Stepwise replacements in an antibody Fv designed against a Streptomyces niveus SMI1/KNR4 family protein

The target is an SMI1/KNR4 family protein from Streptomyces niveus, with the sequence: MEDAVWREIIAPWAEALDLGEPASESDVQAAEDRIGPFPQSLRELLMEFDGASDEYGTDIIWPAERIANDNVYFRTDESFSTLYTSFDSLLFFGDNGGGDQFAFTDSDTVVVWDHETDDRNRVTTSLRDYLVNCLESQGGDWHRE

The starting Fv, numbered sequentially along each chain, is: VH: EVQLQESGAELMKPGASVKISCKATGYNLIFHKMEWIKQRPGHSLEWIGEINTRDGIAYYNEKVKGKVTFTADASSNTAYMQLSSLTSEDSAVYYCARRFSGLAYWGQGTTLTVSS VL: DIELTQSPATLSVTPGDSVSLSCRASQSIGSRLHWYQQKSHESPRLLIKYASTRESGIPSRFSGSGSGTDFTLSINSVETEDFGVYFCQQVYRRPRTFGGGTKLDIK

Folding the sequences together gives this model.
Amino acid sequence: MEDAVWREIIAPWAEALDLGEPASESDVQAAEDRIGPFPQSLRELLMEFDGASDEYGTDIIWPAERIANDNVYFRTDESFSTLYTSFDSLLFFGDNGGGDQFAFTDSDTVVVWDHETDDRNRVTTSLRDYLVNCLESQGGDWHRE
Amino acid sequence: EVQLQESGAELMKPGASVKISCKATGYNLIFHKMEWIKQRPGHSLEWIGEINTRDGIAYYNEKVKGKVTFTADASSNTAYMQLSSLTSEDSAVYYCARRFSGLAYWGQGTTLTVSS
Amino acid sequence: DIELTQSPATLSVTPGDSVSLSCRASQSIGSRLHWYQQKSHESPRLLIKYASTRESGIPSRFSGSGSGTDFTLSINSVETEDFGVYFCQQVYRRPRTFGGGTKLDIK
């Protein structure tokens, strides 16, 4: 509890958030065994709270198990493979409830995937910036400016 | 291209249950939360709630607690709303609407009439 | 729950007039307010999102303004196709309540 960096970042907005219980090391490892290693920032966040959603309908950070399940689904579903460029280089972790899915690339860079156009556009260079943008926008579409 | 097609009008007796469907075409249902809105004749729009169509987690207006259940079926690309223990107060038009930055896509509405 | 009070309840205008419709929230909601138009026997149509952003395809004679608790939908030079009922909706907190509506009659 002494290294609650992510909880300190969200504290000004905590009243408006639904947070998961902290994930254990084994919970995160089980997800990583299925889809590959998480960025260290995401691992640390999930071990402080396993997912975060807001009252505006944004699933800002998915729980570790959902991250594993959805990335397996995105990467392996036959209909997606015929419609979209491969998702193998992306790690999806959140969405705005309104069609936009957020993913890490091979680094901490966050992109947004538009399921209607298959566009993959960079929106932030870190998980921290992504999180702060989501919280400050309070359900807005900050990534579309 | 995006369309939400609701099931047809329903005439029901008090005490019955009804399930209204909202079939999405032109997009995959799982990428957008679905909202449900009620409108009684001569009344304003009433937000009933929303469902995360991916995981089935729903939030309901307290006014409809115990009356309404949302579900979604990814394989049929269809969202559902079930109303139970119907009374005349449930007579209304019911809309599904896809979330984006606001509710830009609405179903055509399902008229429910509950008569004794 | 956050209440939205729309006024006036009914407004009768001649085509060509400019009008303003009011929506007042019971507490501050920032800019988290949408405006809809509903014509008889139709689904609502999104006009303005986040208080002031016009939805794609909405004529420029429609505009929105306000923040906090007081919001206005303005229609510049009303046309005959504009009659119907106008609703505001807050999206600041669940339940995402609607206002009571303003009926715009053309007379």

All structures and outcomes described here are computational predictions, and none has been measured.

Step 1 makes the replacement VH F31->Y in CDR-H1 of the starting design. The phenylalanine sits among target F74, F80, Q101, W113 and H115, and its backbone hydrogen-bonds to that of target G99. The replacement is predicted to render the binder far less potent at binding the target, and it is dropped. The variant cannot be placed reliably on the target, but one plausible reason for the loss is that this largely aromatic pocket lacks the room, or a suitably placed partner, for an added hydroxyl.

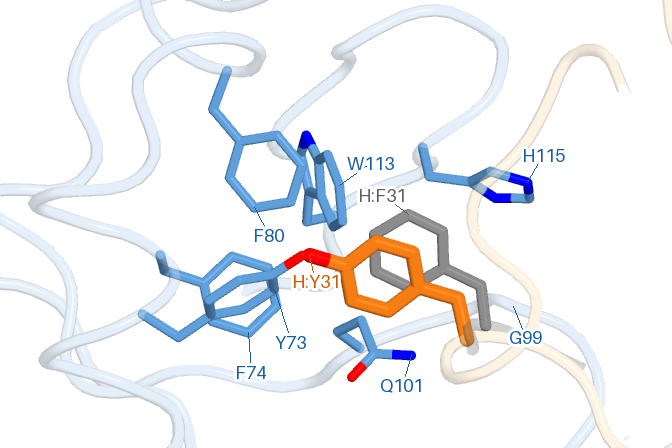
VH F31->Y is shown with the old side chain in gray, the new one in orange, and target residues including F74, F80, W113 and H115 in blue. These views use one predicted model apiece and draw its polar contacts as dashes; a bond that most other predictions lack is treated as absent in the text.

Step 2 combines VH F31->N/VL R94->K. VH F31 occupies the aromatic pocket, while VL R94 in CDR-L3 rests against target E55 and hydrogen-bonds to the backbone of target D54 and E55. The variant's modelled grip on the target is much looser than before, so the starting design remains the running best. No dependable binding geometry emerges. A small, polar asparagine would probably fill the pocket poorly, although its effect cannot be separated from that of the lysine.

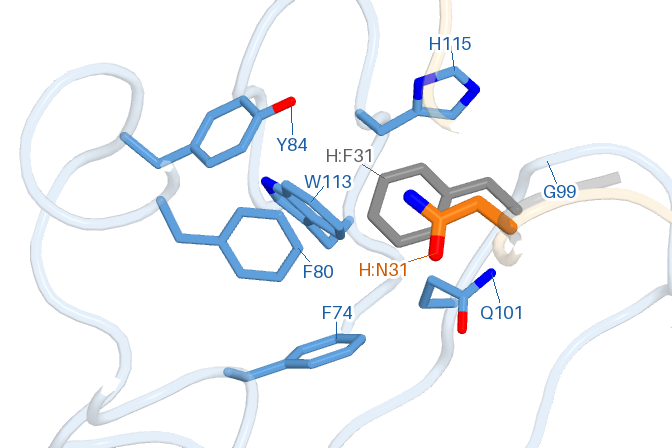
VH F31->N is shown with target F74, F80, W113 and H115, the variant superimposed on the earlier design's pose.

Step 3 tests VH E50->T in CDR-H2, where the glutamate only grazes target G57. The prediction suggests poorer binding, and the glutamate stays. The threonine makes no persistent contact with the target. So marginal a change in contacts does not explain the result, though the glutamate may help to position neighbouring binder side chains.

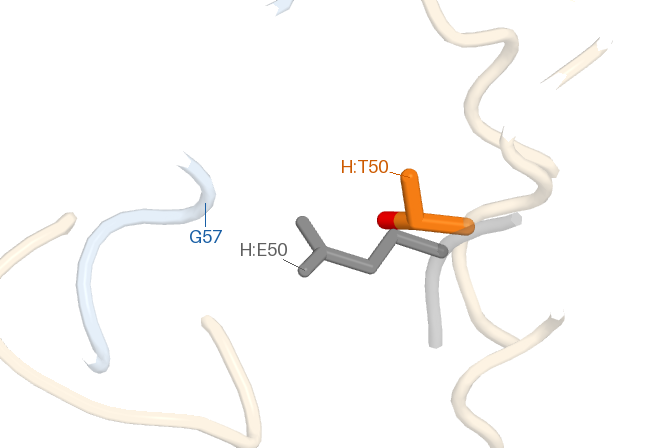
VH E50->T is shown with target G57.

Step 4 introduces VL R32->Q in CDR-L1. The arginine lies against target Q138 and hydrogen-bonds to the backbone of target S137 and Q138. With this replacement, predicted binding is improved, and the variant becomes the running best. The glutamine keeps only the hydrogen bond to the target Q138 backbone, and elsewhere VH K33 loses its packing against target G57. The contacts alone therefore do not account for the gain. A shorter, neutral donor may satisfy this stretch of backbone at a lower cost in desolvation and flexibility.

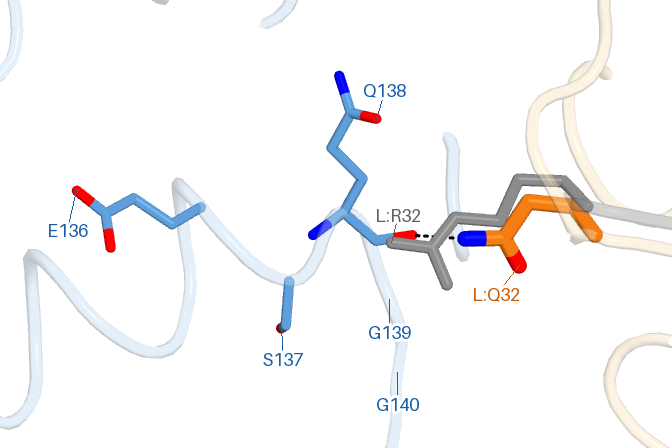
VL R32->Q is shown beside the target segment from E136 to G140.

Step 5 pairs VH F100->Y/VL R96->N. In the running best, VH F100 in CDR-H3 leans on target R144, and VL R96 in CDR-L3 lightly brushes target E55, Y56 and G57. If the binder undergoes both replacements, its complex is expected to form far less readily, and neither is kept. The variant's placement is too uncertain to yield contacts. The added hydroxyl, the loss of a positive charge near an acidic target loop, or both could be responsible.

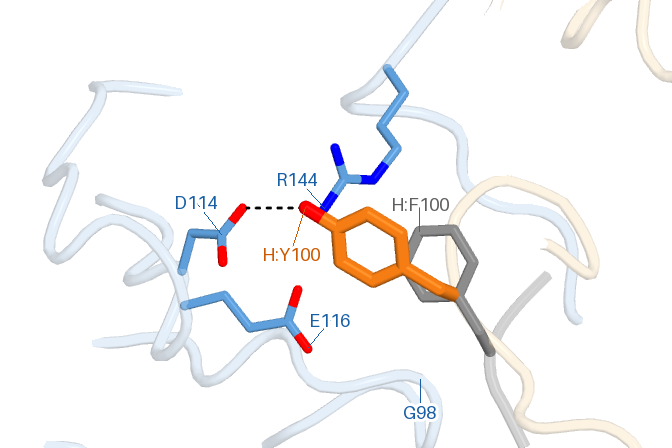
VH F100->Y is shown with target G98, D114, E116 and R144.

Step 6 makes VH S101->D in CDR-H3, where the serine hydrogen-bonds to target D141. Relative to the running best, this is predicted to leave the binder much less potent at binding, and the serine is retained. The new aspartate puts its negative charge close to that of target D141. Exchanging a hydrogen bond for repulsion between carboxylates is the likely cause.

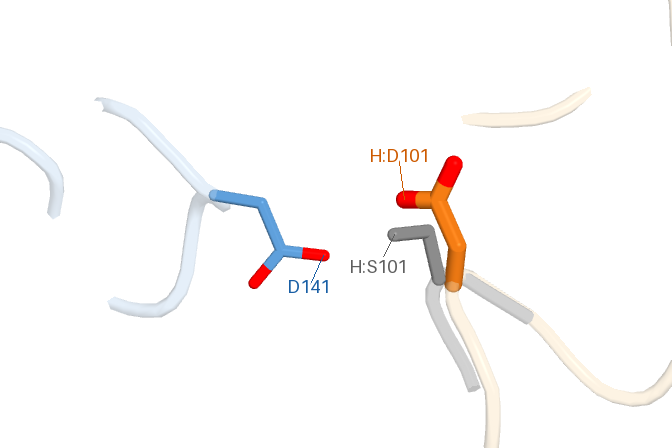
VH S101->D is shown with target D141.

Step 7 tests VH F100->L alone, replacing the ring that lies against target R144. The variant's computed hold on the target is far looser than before, and it is set aside. No trustworthy arrangement of the complex is found, so contacts offer no explanation. The branched shape of leucine may fit this site badly, which need not mean that the ring itself is required.

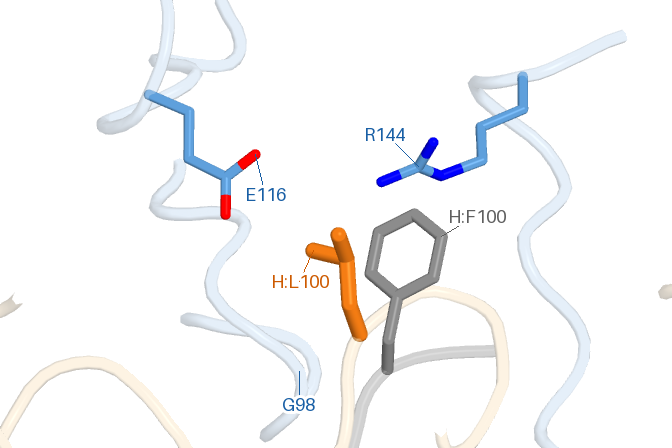
VH F100->L is shown with target G98, E116 and R144.

Step 8 combines VL R94->N/VL R96->L in CDR-L3. VL R94 packs against target E55, and VL R96 makes only glancing contact with target E55, Y56 and G57. Modelling suggests much poorer binding, so both arginines remain. The variant has no well-defined position on the target. Removing two positive charges beside target D54 and E55 plausibly weakens electrostatic attraction, but neither replacement can be blamed individually.

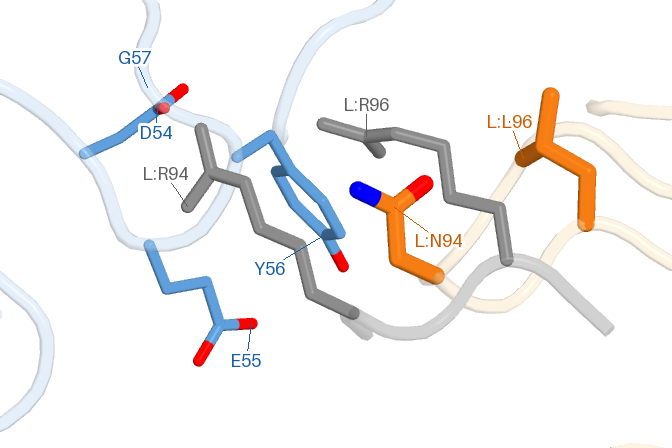
VL R94->N/VL R96->L is shown with target D54, E55, Y56 and G57.

Step 9 applies VH S101->T to the serine that hydrogen-bonds to target D141. When it is introduced into the running best, predicted binding is weakened, and the replacement is discarded. The threonine still hydrogen-bonds to target D141, which is consistent with a milder penalty than that of aspartate. The contacts leave the remaining loss unexplained, although the extra methyl group may crowd the site or strain the loop.

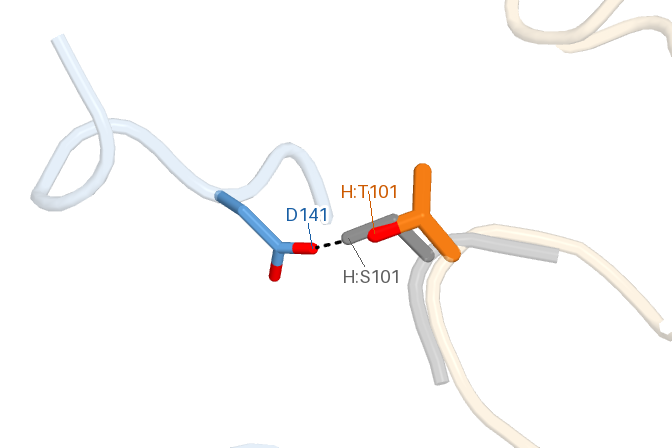
VH S101->T is shown with target D141.

Step 10 introduces VH N28->F in CDR-H1, where the asparagine scarcely reaches target Y73 and F80. With this replacement the complex is expected to form more readily, and the variant becomes the running best, carrying VL Q32 with it. The phenylalanine settles against target S79, F80, L83 and Y84. The gain probably comes from covering a mostly hydrophobic patch that the small, polar asparagine leaves exposed.

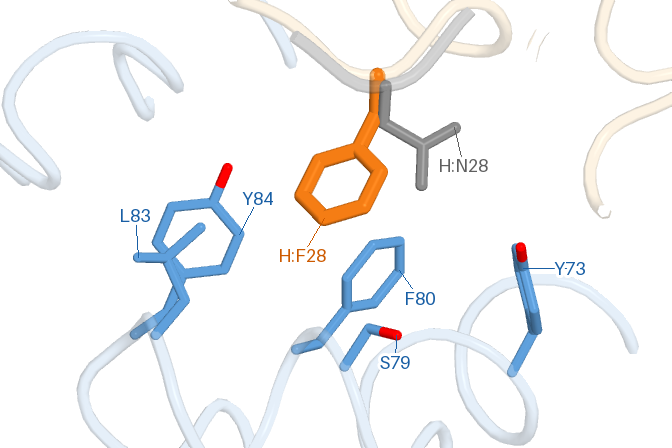
VH N28->F is shown with target Y73, S79, F80, L83 and Y84.

Step 11 pairs VH I30->L/VH F31->Y. The isoleucine contacts target Y73, while the phenylalanine packs among target F74, F80, W113 and H115 and shares a backbone hydrogen bond with target G99. The pair is predicted to render the binder far less potent at binding, and the running best is unchanged. The variant's contacts cannot be assigned with confidence. Because the tyrosine alone gives a large loss in step 1, it may suffice to explain this one, leaving the effect of the leucine unknown.

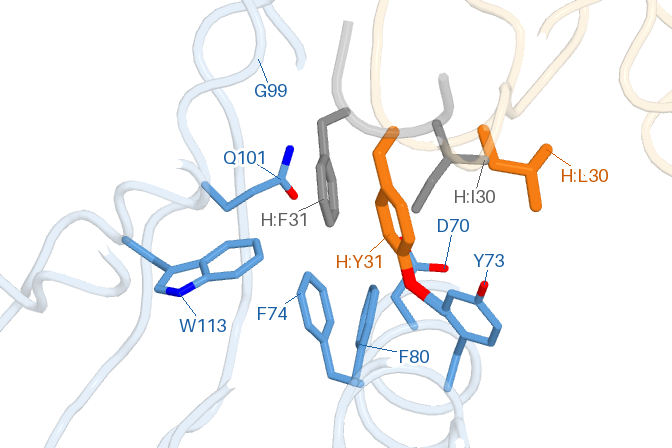
VH I30->L/VH F31->Y is shown with target residues including Y73, F74, F80 and W113.

Step 12 combines VH K33->I/VH F100->G. The lysine, in CDR-H1, forms a salt bridge with target D59, hydrogen-bonds to the backbone of target G57, and meets target G97 through both packing and a backbone hydrogen bond. The phenylalanine rests on target R144. The variant's modelled grip is tighter than before, and both replacements enter the running best. The isoleucine gives up the lysine's polar side-chain contacts, but packs against target G57 and G97 and preserves the backbone bond to the latter. The glycine only skims target G98, and elsewhere VH R54 no longer packs against target D70. A compact nonpolar side chain may suit the surface formed by the target glycines, while glycine at VH position 100 may let CDR-H3 adopt a shape that leucine or tyrosine cannot. Neither replacement is tested alone, so the credit belongs to the pair.

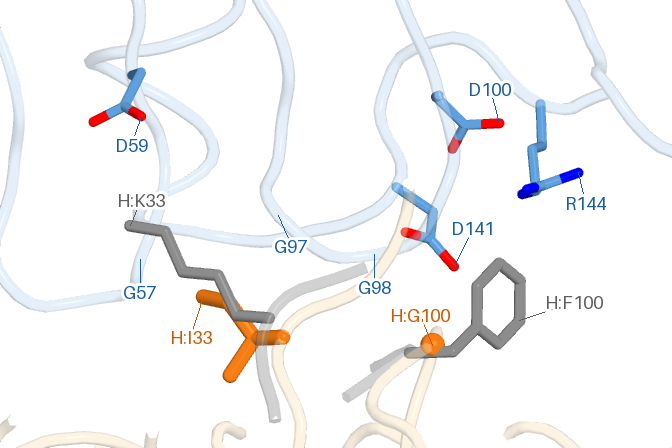
VH K33->I/VH F100->G is shown with target residues including G57, D59, G97, G98 and R144.

Step 13 tests VH Y27->N in CDR-H1, where the tyrosine lies against target H115. The calculation points to much poorer binding, and the tyrosine is kept. No reliable bound structure is obtained. The ring may matter both for covering target H115 and for supporting the loop that presents VH F28 and F31.

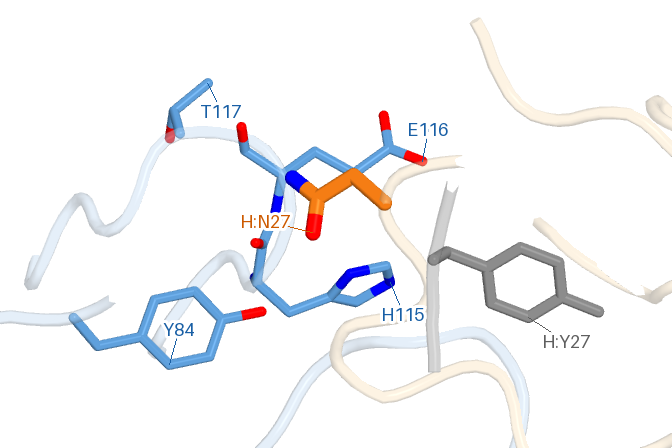
VH Y27->N is shown with target Y84, H115, E116 and T117, the variant superimposed on the earlier design's pose.

Step 14 makes VH F28->N, restoring the starting residue where phenylalanine contacts target S79, F80, L83 and Y84. When this is introduced into the running best, predicted binding is weakened, so the phenylalanine stays. The asparagine makes only faint contact with target F80. VH F31 gains packing against target Q101 and VH R54 against target Y73, but these apparently do not compensate. The result agrees with step 10 and supports the value of covering the hydrophobic patch.

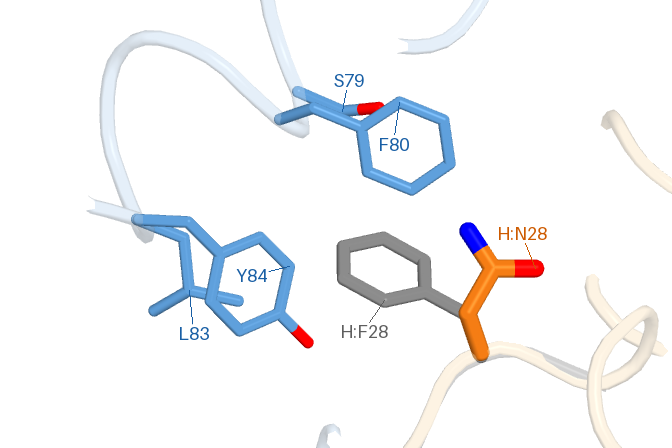
VH F28->N is shown with target S79, F80, L83 and Y84.

The best design overall is that of step 12, which carries VH N28->F/VH K33->I/VH F100->G/VL R32->Q. It is predicted to bind far better than the starting design, and its interface is modelled with confidence. Its sequence is: VH: EVQLQESGAELMKPGASVKISCKATGYFLIFHIMEWIKQRPGHSLEWIGEINTRDGIAYYNEKVKGKVTFTADASSNTAYMQLSSLTSEDSAVYYCARRGSGLAYWGQGTTLTVSS VL: DIELTQSPATLSVTPGDSVSLSCRASQSIGSQLHWYQQKSHESPRLLIKYASTRESGIPSRFSGSGSGTDFTLSINSVETEDFGVYFCQQVYRRPRTFGGGTKLDIK

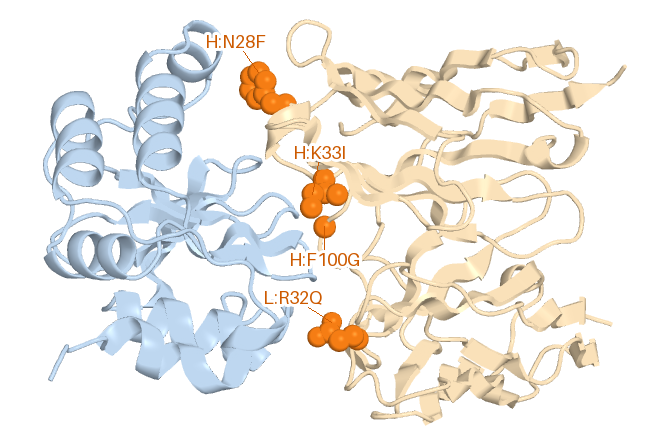
The whole final complex is shown with the target in pale blue, the binder in pale orange, and the side chains that differ from the start as orange spheres.

Against this target, the predictions favor a CDR-H1 rich in aromatic and nonpolar side chains. VH F31 fills the pocket lined by target F74, F80, W113 and H115, VH F28 covers the adjoining patch around target L83 and Y84, and VH Y27 lies on target H115. VH H32 and I33 follow the target loop from G97 to G99, with the isoleucine supported only in combination with VH G100. Around this core, the predictions favor neutral hydrogen-bonding side chains at two sites: a small serine at VH 101 for target D141, and glutamine at VL 32 for the target Q138 backbone. The best design also keeps arginines facing acidic residues, with VH R54 at target D70, VH R98 at target E116, and VL R93, R94 and R96 around target E55, although only the last two are varied, and never singly. The changes to avoid, according to the predictions, are adding polarity at VH 31, putting asparagine in place of the rings at VH 27 or 28, placing aspartate or threonine at VH 101, introducing leucine at VH 100 or threonine at VH 50, and removing the charges of VL R94 and R96 together.